Scientist: The target is 2-keto-4-pentenoate hydratase from Bradyrhizobium: MCHISACRHLCLRQCSPIPEVEYQARLGADLPPRAEPYTVQEVGDAVASLHPGIELAECRFVHDAAFPPMPAILADGAGSGSIVLGEAIADWRSRDIANQDVVLNCNGALRRRGSAAEAIDHPLVPLTWLANELSRTGIGLRAGQTVSTGTLTGMLRPKAGETYVADFGPLGNVSATYA

The starting antibody Fv, numbered sequentially along each chain, is: VH: QVQLVQSGAEVKKPGSSVKVSCKASGYIFLLHALHWVRQAPGQGLEWIGYIIAAFGKTEYNQKFKDKATITADESTNTAYMELSSLRSEDTAVYYCARLDDGGRYWGQGTLVTVSS VL: DIQMTQSPSTLSASVGDRVTITCSASSSNNYLHWYQQKPGKAPKLLIYTVSNLASGVPARFSGSGSGTEFTLTISSLQPDDFATYYCHQGYKYPLTFGQGTKVEVK

Co-folded model of the target and the binder:
Amino acid sequence: MCHISACRHLCLRQCSPIPEVEYQARLGADLPPRAEPYTVQEVGDAVASLHPGIELAECRFVHDAAFPPMPAILADGAGSGSIVLGEAIADWRSRDIANQDVVLNCNGALRRRGSAAEAIDHPLVPLTWLANELSRTGIGLRAGQTVSTGTLTGMLRPKAGETYVADFGPLGNVSATYA
Amino acid sequence: QVQLVQSGAEVKKPGSSVKVSCKASGYIFLLHALHWVRQAPGQGLEWIGYIIAAFGKTEYNQKFKDKATITADESTNTAYMELSSLRSEDTAVYYCARLDDGGRYWGQGTLVTVSS
Amino acid sequence: DIQMTQSPSTLSASVGDRVTITCSASSSNNYLHWYQQKPGKAPKLLIYTVSNLASGVPARFSGSGSGTEFTLTISSLQPDDFATYYCHQGYKYPLTFGQGTKVEVK
Repeated sequence: MCHISACRHLCLRQCSPIPEVEYQARLGADLPPRAEPYTVQEVGDAVASLHPGIELAECRFVHDAAFPPMPAILADGAGSGSIVLGEAIADWRSRDIANQDVVLNCNGALRRRGSAAEAIDHPLVPLTWLANELSRTGIGLRAGQTVSTGTLTGMLRPKAGETYVADFGPLGNVSATYA
Repeated sequence: QVQLVQSGAEVKKPGSSVKVSCKASGYIFLLHALHWVRQAPGQGLEWIGYIIAAFGKTEYNQKFKDKATITADESTNTAYMELSSLRSEDTAVYYCARLDDGGRYWGQGTLVTVSS
Repeated sequence: DIQMTQSPSTLSASVGDRVTITCSASSSNNYLHWYQQKPGKAPKLLIYTVSNLASGVPARFSGSGSGTEFTLTISSLQPDDFATYYCHQGYKYPLTFGQGTKVEVK
């Protein structure tokens, strides 16, 4: 668990890092380009660890009617500036990940609630989609890469001095403090 | 839309076994835990366990670990629960459920009656 | 194991009454859910994670509490609300339910 300072640049003032609560997948095996689509089970087998996380998403595309395509966001180092990773979820393959309620507290008070089932179905769904997009384009995925699987709690505007704790219940927690 | 459709009622003799099915549709069956819960006549709800089909992972309430066996058939999106060595105390309605947001989707229930 | 104890076991009430059902957990958690069940039917989710109203559930239902003590409130009982109510903890295995509270006419 670590604390991340807010953005220091004037050009990022309107794009204060947005705290995106999500599962982060660390790959333990390559998923190279191939002819047959990867199945969700094959992609799941390639994941070494799954983590609670807060992505501090910088809005480098502010005032844009279109958000960047998914591959561009993931290729930009898990969607922007920095990631706060919680501890790896113990035995994640045997946990009911999709059903886990996640609450985001700010300075001890509830701000948001979400779940994988509501937002992304399961972390492996967007990861499998990405594996197949990168397979089709000839890029692939490699062991050691960490992939953000999508925000669970939507967007909110942080303020200086706020501490956010994303509570994934028995799966763990992770926190970030805005300076 | 998520649907969970269970097999029909069963009447069984003590000492036999029964296999209850739960056919899932409207979601990615492989990735979501499918839970089993029972309710004896006039009684409350008891959690039995679940399966995550993609990884063959099961979790059981210790009370039922020697009674129930949960399996899945990925090709038909169907979960099964087999109850062994049936006794009259196993008479209950057995539900399959997805517990998204605390238990939003339930099968219609399968009554298993054990009588001599 | 987390034991869930509901009170009362049975409650007699009239249409229009304010109904309160309590649930005590043997250890602290905030992943408490409330179900309604009518005879011959599967449980129906009312409230998830203490206080969130499930989709399609009338606003007269509300949940509150924290730690080990939780409450389901029906602000003005309607004819459709005569049923059995269960609390459920989804936090720690084995998952457990309260014994139920039957809300009946009178």

Colleague: All structures and binding changes here come from a prediction model, not from measurement.

Scientist: What happens with heavy Ala54 to Leu and light Gly90 to Arg?

Colleague: The pair is predicted to strengthen binding greatly and becomes the running best. In CDR-H2, leucine packs against target Gln41, where alanine made a backbone hydrogen bond. In CDR-L3, arginine forms a salt bridge with target Asp101, where glycine had no lasting contact. Both plausibly help, but their shares can't be separated.

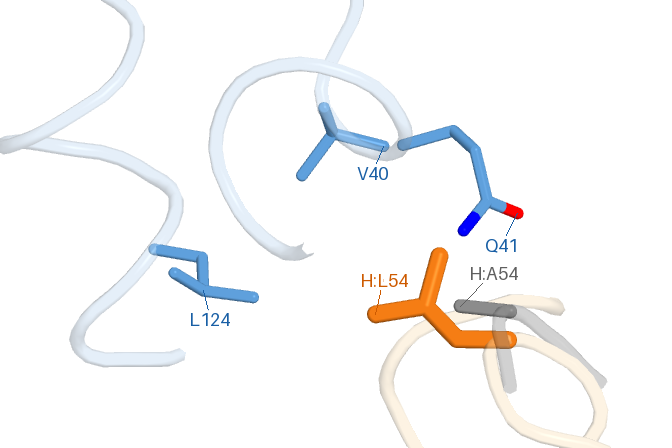
Heavy Ala54 to Leu near target Val40, Gln41 and Leu124, with the old side chain gray, the new orange and target residues blue. Only one of the repeated predictions is pictured each time, with dashes for its possible hydrogen bonds; the text goes by what most predictions agree on, which may be fewer bonds.

Scientist: And heavy Leu54 to Ala, heavy Lys57 to Thr and light Arg90 to Ser?

Colleague: Predicted affinity is much lower, so the running best stays. Alanine hardly reaches target Gln41, and serine loses the salt bridge. Threonine adds a hydrogen bond to target Arg93's backbone, apparently too little to compensate.

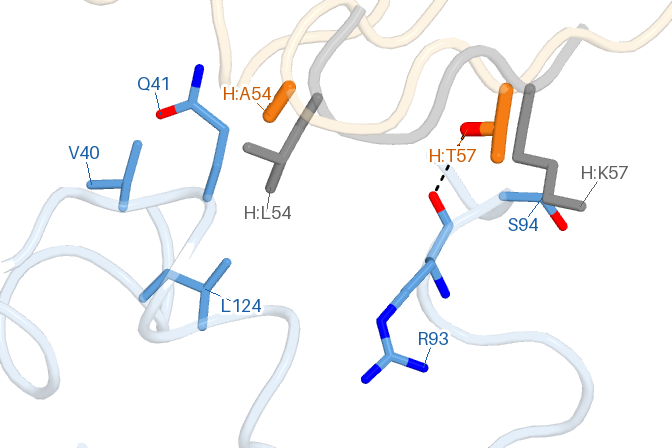
Heavy Lys57 to Thr and Leu54 to Ala, with target Val40, Gln41, Arg93, Ser94 and Leu124.

Scientist: What about heavy Asp101 to Ser and Gly102 to Ser, in CDR-H3?

Colleague: The predicted effect is positive, making this the running best. The aspartate hydrogen-bonded to target Ser115 but sat near the like-charged target Glu118. Its replacement hydrogen-bonds to target Asp101, while heavy Ser102 only grazes Glu118. Removing a negative charge from this acidic patch is a likely explanation.

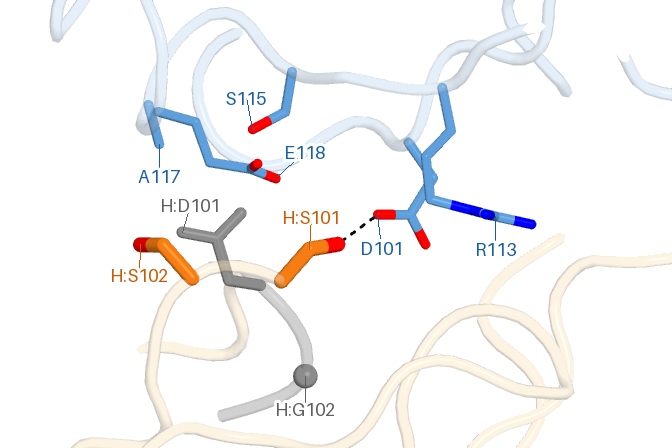
Heavy Asp101 to Ser and Gly102 to Ser, with target Asp101, Arg113, Ser115, Ala117 and Glu118.

Scientist: How do heavy Leu54 to Asn and Ser102 to Asn fare?

Colleague: They are predicted to weaken binding and are dropped. In the running best, leucine rests against target Val40 and Gln41, with a backbone hydrogen bond to the latter. Asparagine keeps only the Gln41 packing, suggesting this helical surface prefers a hydrophobic partner. Heavy position 102 still just brushes target Glu118.

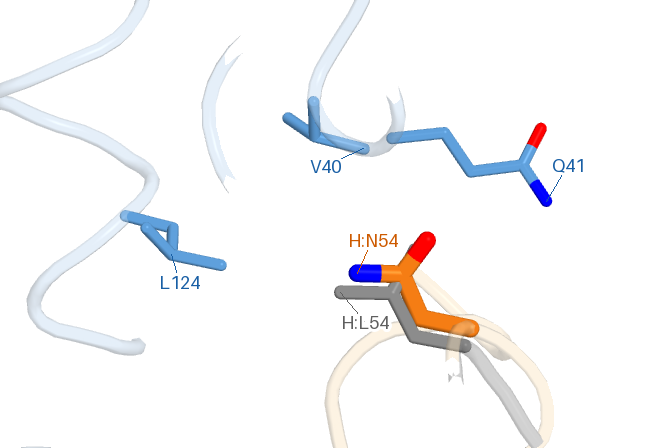
Heavy Leu54 to Asn, with target Val40, Gln41 and Leu124.

Scientist: Suppose we take heavy Asp100 to Ala and light Arg90 to Asn?

Colleague: That is predicted to be neutral, and neither edit is kept. Alanine packs against target Asn99 as aspartate did. Asparagine makes no stable contact, but in the running best the arginine only skims target Asn99 and Asp101, so its earlier salt bridge seems dispensable here.

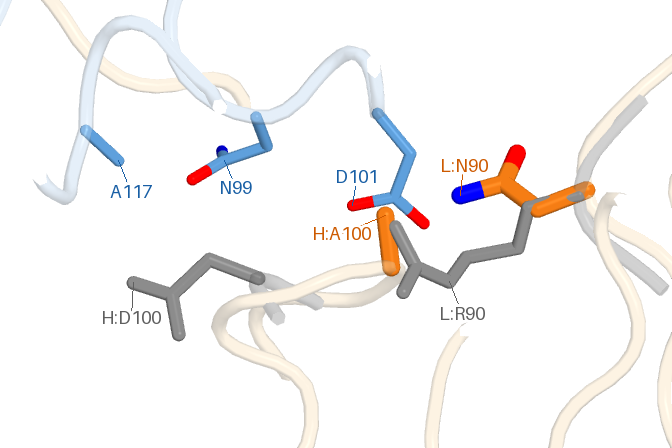
Heavy Asp100 to Ala and light Arg90 to Asn, with target Asn99, Asp101 and Ala117.

Scientist: What do heavy His32 to Phe and Ser102 to Asn do?

Colleague: Predicted affinity is about the same, so the running best stands. In CDR-H1, phenylalanine gives up histidine's hydrogen bond to target Asp121 but extends its packing to target Ala117. Asparagine hydrogen-bonds to that alanine's backbone. Gains and losses may cancel.

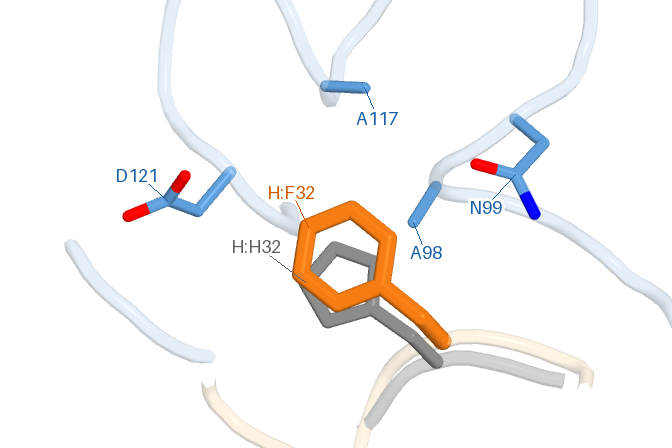
Heavy His32 to Phe, with target Ala98, Asn99, Ala117 and Asp121.

Scientist: And heavy Phe55 to Leu with heavy Leu99 to Val?

Colleague: This design is predicted to be strongly deleterious and is set aside. The CDR-H2 phenylalanine lies against target Gly44, Trp92 and Arg93, whereas leucine reaches only Arg93. A flat ring probably fills the space beside a glycine better than a branched chain does. Valine gains a backbone hydrogen bond to target Asn99, without rescuing the design.

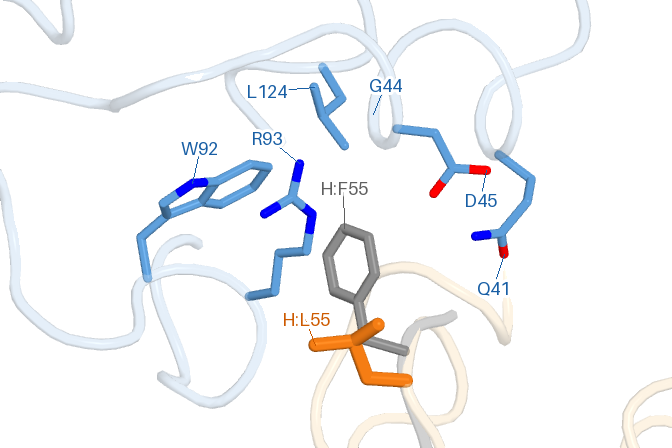
Heavy Phe55 to Leu, with target Gln41, Gly44, Asp45, Trp92, Arg93 and Leu124.

Scientist: What about heavy Tyr50 to Phe, heavy Phe55 to Asp and light Tyr31 to Leu?

Colleague: The predicted effect is negative, so none carries forward. Without its hydroxyl, heavy position 50 loses the hydrogen bond to target Ser94's backbone. Aspartate touches only target Arg93, and leucine in CDR-L1 forfeits tyrosine's hydrogen bonds to target Asp167. Any of these losses could contribute.

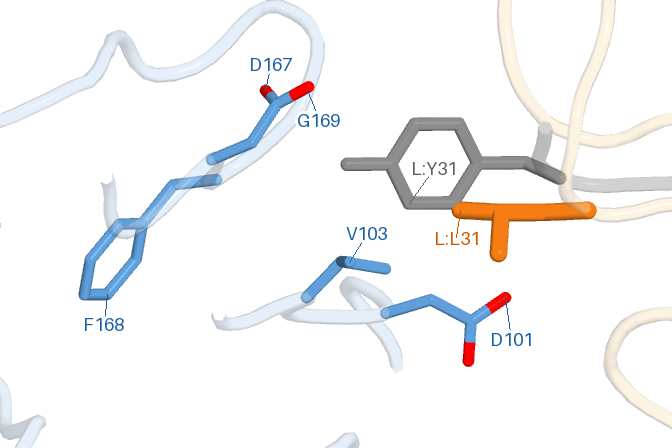
Light Tyr31 to Leu, with target Asp101, Val103, Asp167, Phe168 and Gly169.

Scientist: How about light Tyr31 to Glu and light Tyr48 to Ile?

Colleague: Predicted affinity is essentially unchanged, and the running best remains. Glutamate trades tyrosine's packing and hydrogen bonds for a place near the like-charged target Asp101 and Asp167. At framework position 48, isoleucine loses most of the contact with target Arg113. The contacts don't explain why this is tolerated.

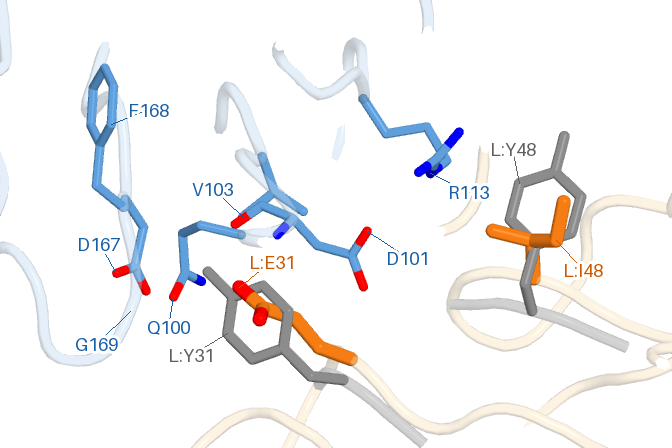
Light Tyr31 to Glu and Tyr48 to Ile, with target Gln100, Asp101, Val103, Arg113, Asp167, Phe168 and Gly169.

Scientist: What comes of heavy Tyr50 to Trp and Ser101 to Gly?

Colleague: Binding is predicted to weaken, so both are discarded. Tryptophan packs against target Ser94 but loses tyrosine's hydrogen bond to its backbone, and glycine loses serine's bond to target Asp101. One or both hydroxyls probably matter.

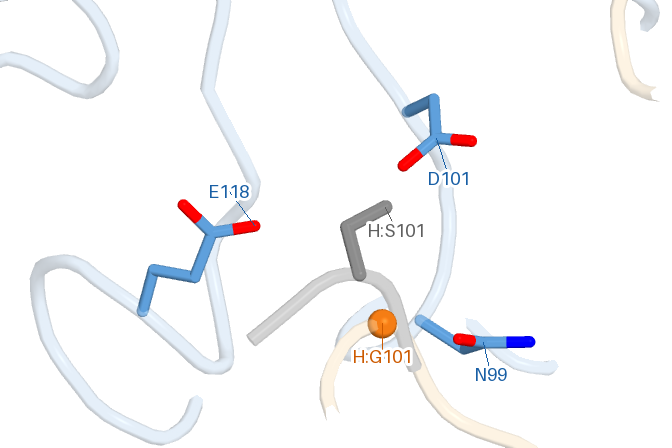
Heavy Ser101 to Gly, with target Asn99, Asp101 and Glu118.

Scientist: And heavy Phe55 to Leu with light Tyr93 to Phe?

Colleague: Predicted affinity is far lower, leaving the running best in place. Leucine again misses target Gly44 and Trp92, while the light tyrosine had only a marginal contact with target Asp96 to lose. Two large drops with different partner edits point toward heavy Leu55, though it never appears alone.

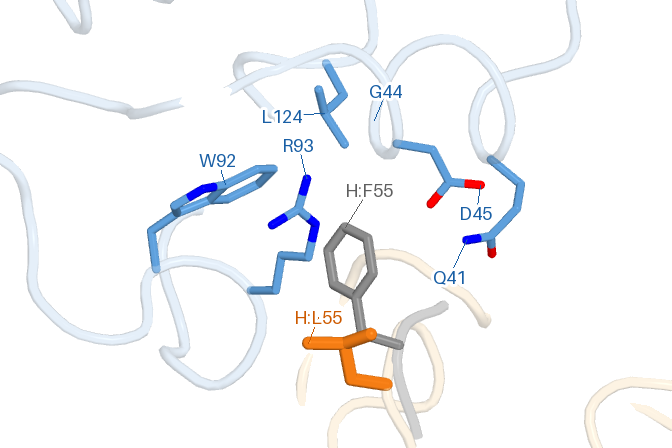
Heavy Phe55 to Leu, with target Gln41, Gly44, Asp45, Trp92, Arg93 and Leu124.

Scientist: What about light Asn52 to Val and light Tyr91 to Trp?

Colleague: These are predicted to be neutral and aren't adopted. In CDR-L2, valine packs against target Arg113, which asparagine scarcely met. In CDR-L3, tryptophan sits on target Gly169 just as tyrosine did, so the larger ring seems to add little.

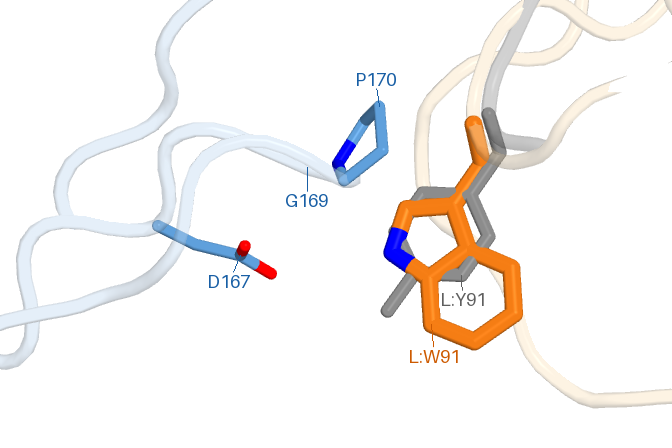
Light Tyr91 to Trp, with target Asp167, Gly169 and Pro170.

Scientist: How do heavy Ile52 to Lys and Arg98 to Gln turn out?

Colleague: The predicted effect is strongly negative, and they are dropped. Isoleucine packed against target Ser94 and Arg95, while the heavy arginine barely reached target Asn99. The new complex can't be placed reliably, so its contacts offer no explanation. Lysine near target Arg93 and Arg95 might be repelled, but that is conjecture.

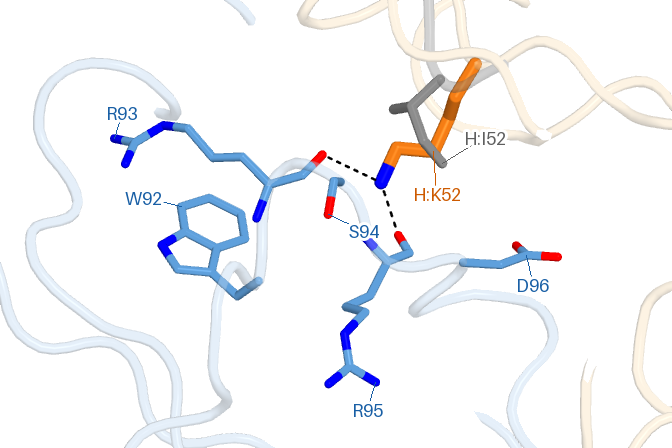
Heavy Ile52 to Lys, with target Trp92, Arg93, Ser94, Arg95 and Asp96.

Scientist: And heavy Leu54 to Ala, Lys57 to Leu and Ser101 to Asp?

Colleague: Together they are predicted to weaken binding sharply, so the running best holds. Alanine loses target Val40 and most of its contact with Gln41, while leucine preserves lysine's packing on target Arg93 and Ser94. Aspartate gains a salt bridge to target Arg113 but crowds target Asp101. Lost packing and charge repulsion probably outweigh that bridge.

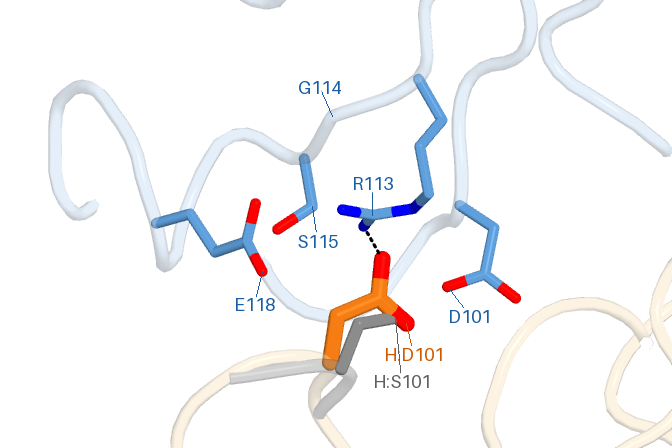
Heavy Ser101 to Asp, with target Asp101, Arg113, Gly114, Ser115 and Glu118.

Scientist: What about heavy Phe55 to Glu, heavy Glu59 to Ser and light Asn52 to Gln?

Colleague: The combination is predicted to be deleterious and isn't kept. The new glutamate forms a salt bridge with target Arg93 but abandons Gly44 and Trp92, so charge pairing seems a poor substitute for the ring. Serine loses a faint contact with target Ser94, and glutamine packs against target Arg113.

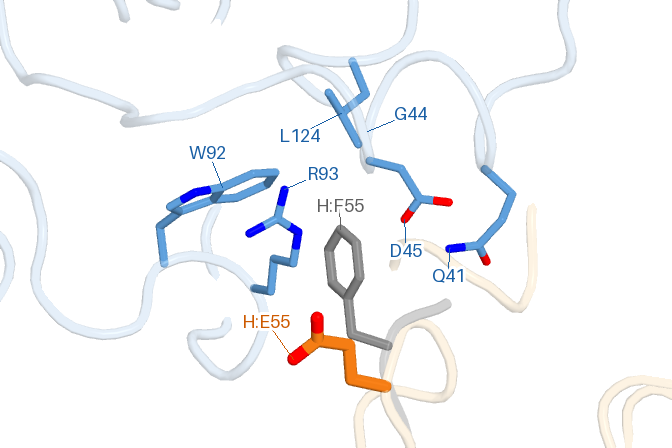
Heavy Phe55 to Glu, with target Gln41, Gly44, Asp45, Trp92, Arg93 and Leu124.

Scientist: What happens with heavy Ala33 to Val and light Thr49 to Ile?

Colleague: Predicted affinity is lower, and the running best stays. Valine packs on target Asp96 as alanine did. Isoleucine keeps threonine's contact with target Arg113 and adds target Asp101, which loses its hydrogen bond to heavy Ser101. Extra hydrophobic bulk may disturb the polar contacts around these aspartates.

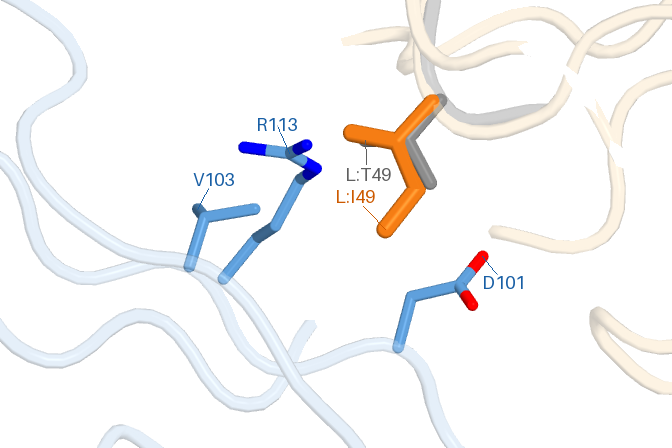
Light Thr49 to Ile, with target Asp101, Val103 and Arg113.

Scientist: And heavy Ile52 to Asn, heavy Asp100 to Ser and light Asn30 to Ser?

Colleague: They are predicted to be beneficial and become the running best. Where isoleucine only packed, asparagine's amide hydrogen-bonds to the backbone of target Arg93 and Arg95. Heavy Ser100 touches target Asn99 more lightly than aspartate did, and light position 30 has no lasting contact either way. Nearby, heavy His32 and Ala33 gain hydrogen bonds to target Asn99 and Asp96. The asparagine is a plausible contributor, but it isn't isolated.

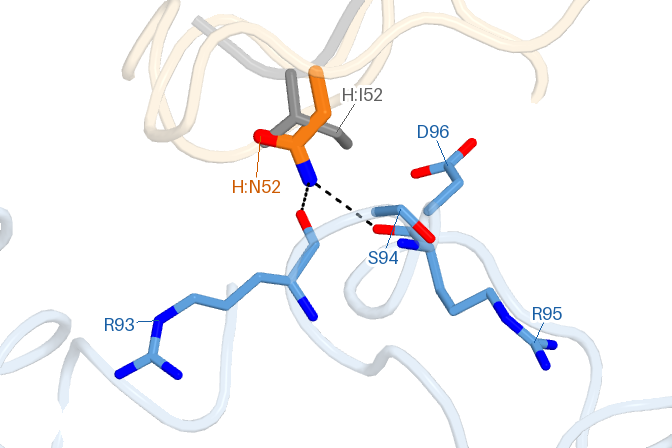
Heavy Ile52 to Asn, with target Arg93, Ser94, Arg95 and Asp96.

Scientist: Which design is best overall?

Colleague: That one, with a confidently modelled interface and much higher predicted affinity than the start. It carries heavy Asn52, Leu54, Ser100, Ser101 and Ser102, plus light Ser30 and Arg90: VH: QVQLVQSGAEVKKPGSSVKVSCKASGYIFLLHALHWVRQAPGQGLEWIGYINALFGKTEYNQKFKDKATITADESTNTAYMELSSLRSEDTAVYYCARLSSSGRYWGQGTLVTVSS VL: DIQMTQSPSTLSASVGDRVTITCSASSSNSYLHWYQQKPGKAPKLLIYTVSNLASGVPARFSGSGSGTEFTLTISSLQPDDFATYYCHQRYKYPLTFGQGTKVEVK

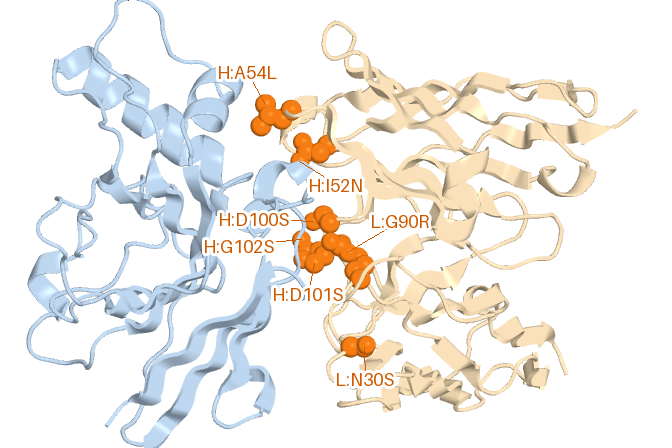
The final complex, with the target pale blue, the binder pale orange and side chains that differ from the start as orange spheres.

Scientist: So what does this target want from a binder?

Colleague: The predictions favor a CDR-H2 with hydrophobic Leu54 against target Gln41 and aromatic Phe55 over target Gly44, Trp92 and Arg93. Beside them, heavy Tyr50's hydroxyl and Asn52's amide engage the target backbone from Arg93 to Arg95. Heavy Ala33 and His35 meet target Asp96, and a small, neutral hydroxyl at heavy 101 suits target Asp101. Light positions 31, 48, 52 and 91 appear more forgiving.

The predictions disfavor shrinking heavy Leu54 or making it polar, replacing heavy Phe55's ring, and putting an acid at heavy 101, even when a salt bridge results. Lysine at heavy 52 and added bulk at heavy 33 or light 49 also look risky. Since every design combines edits, these preferences remain inferences.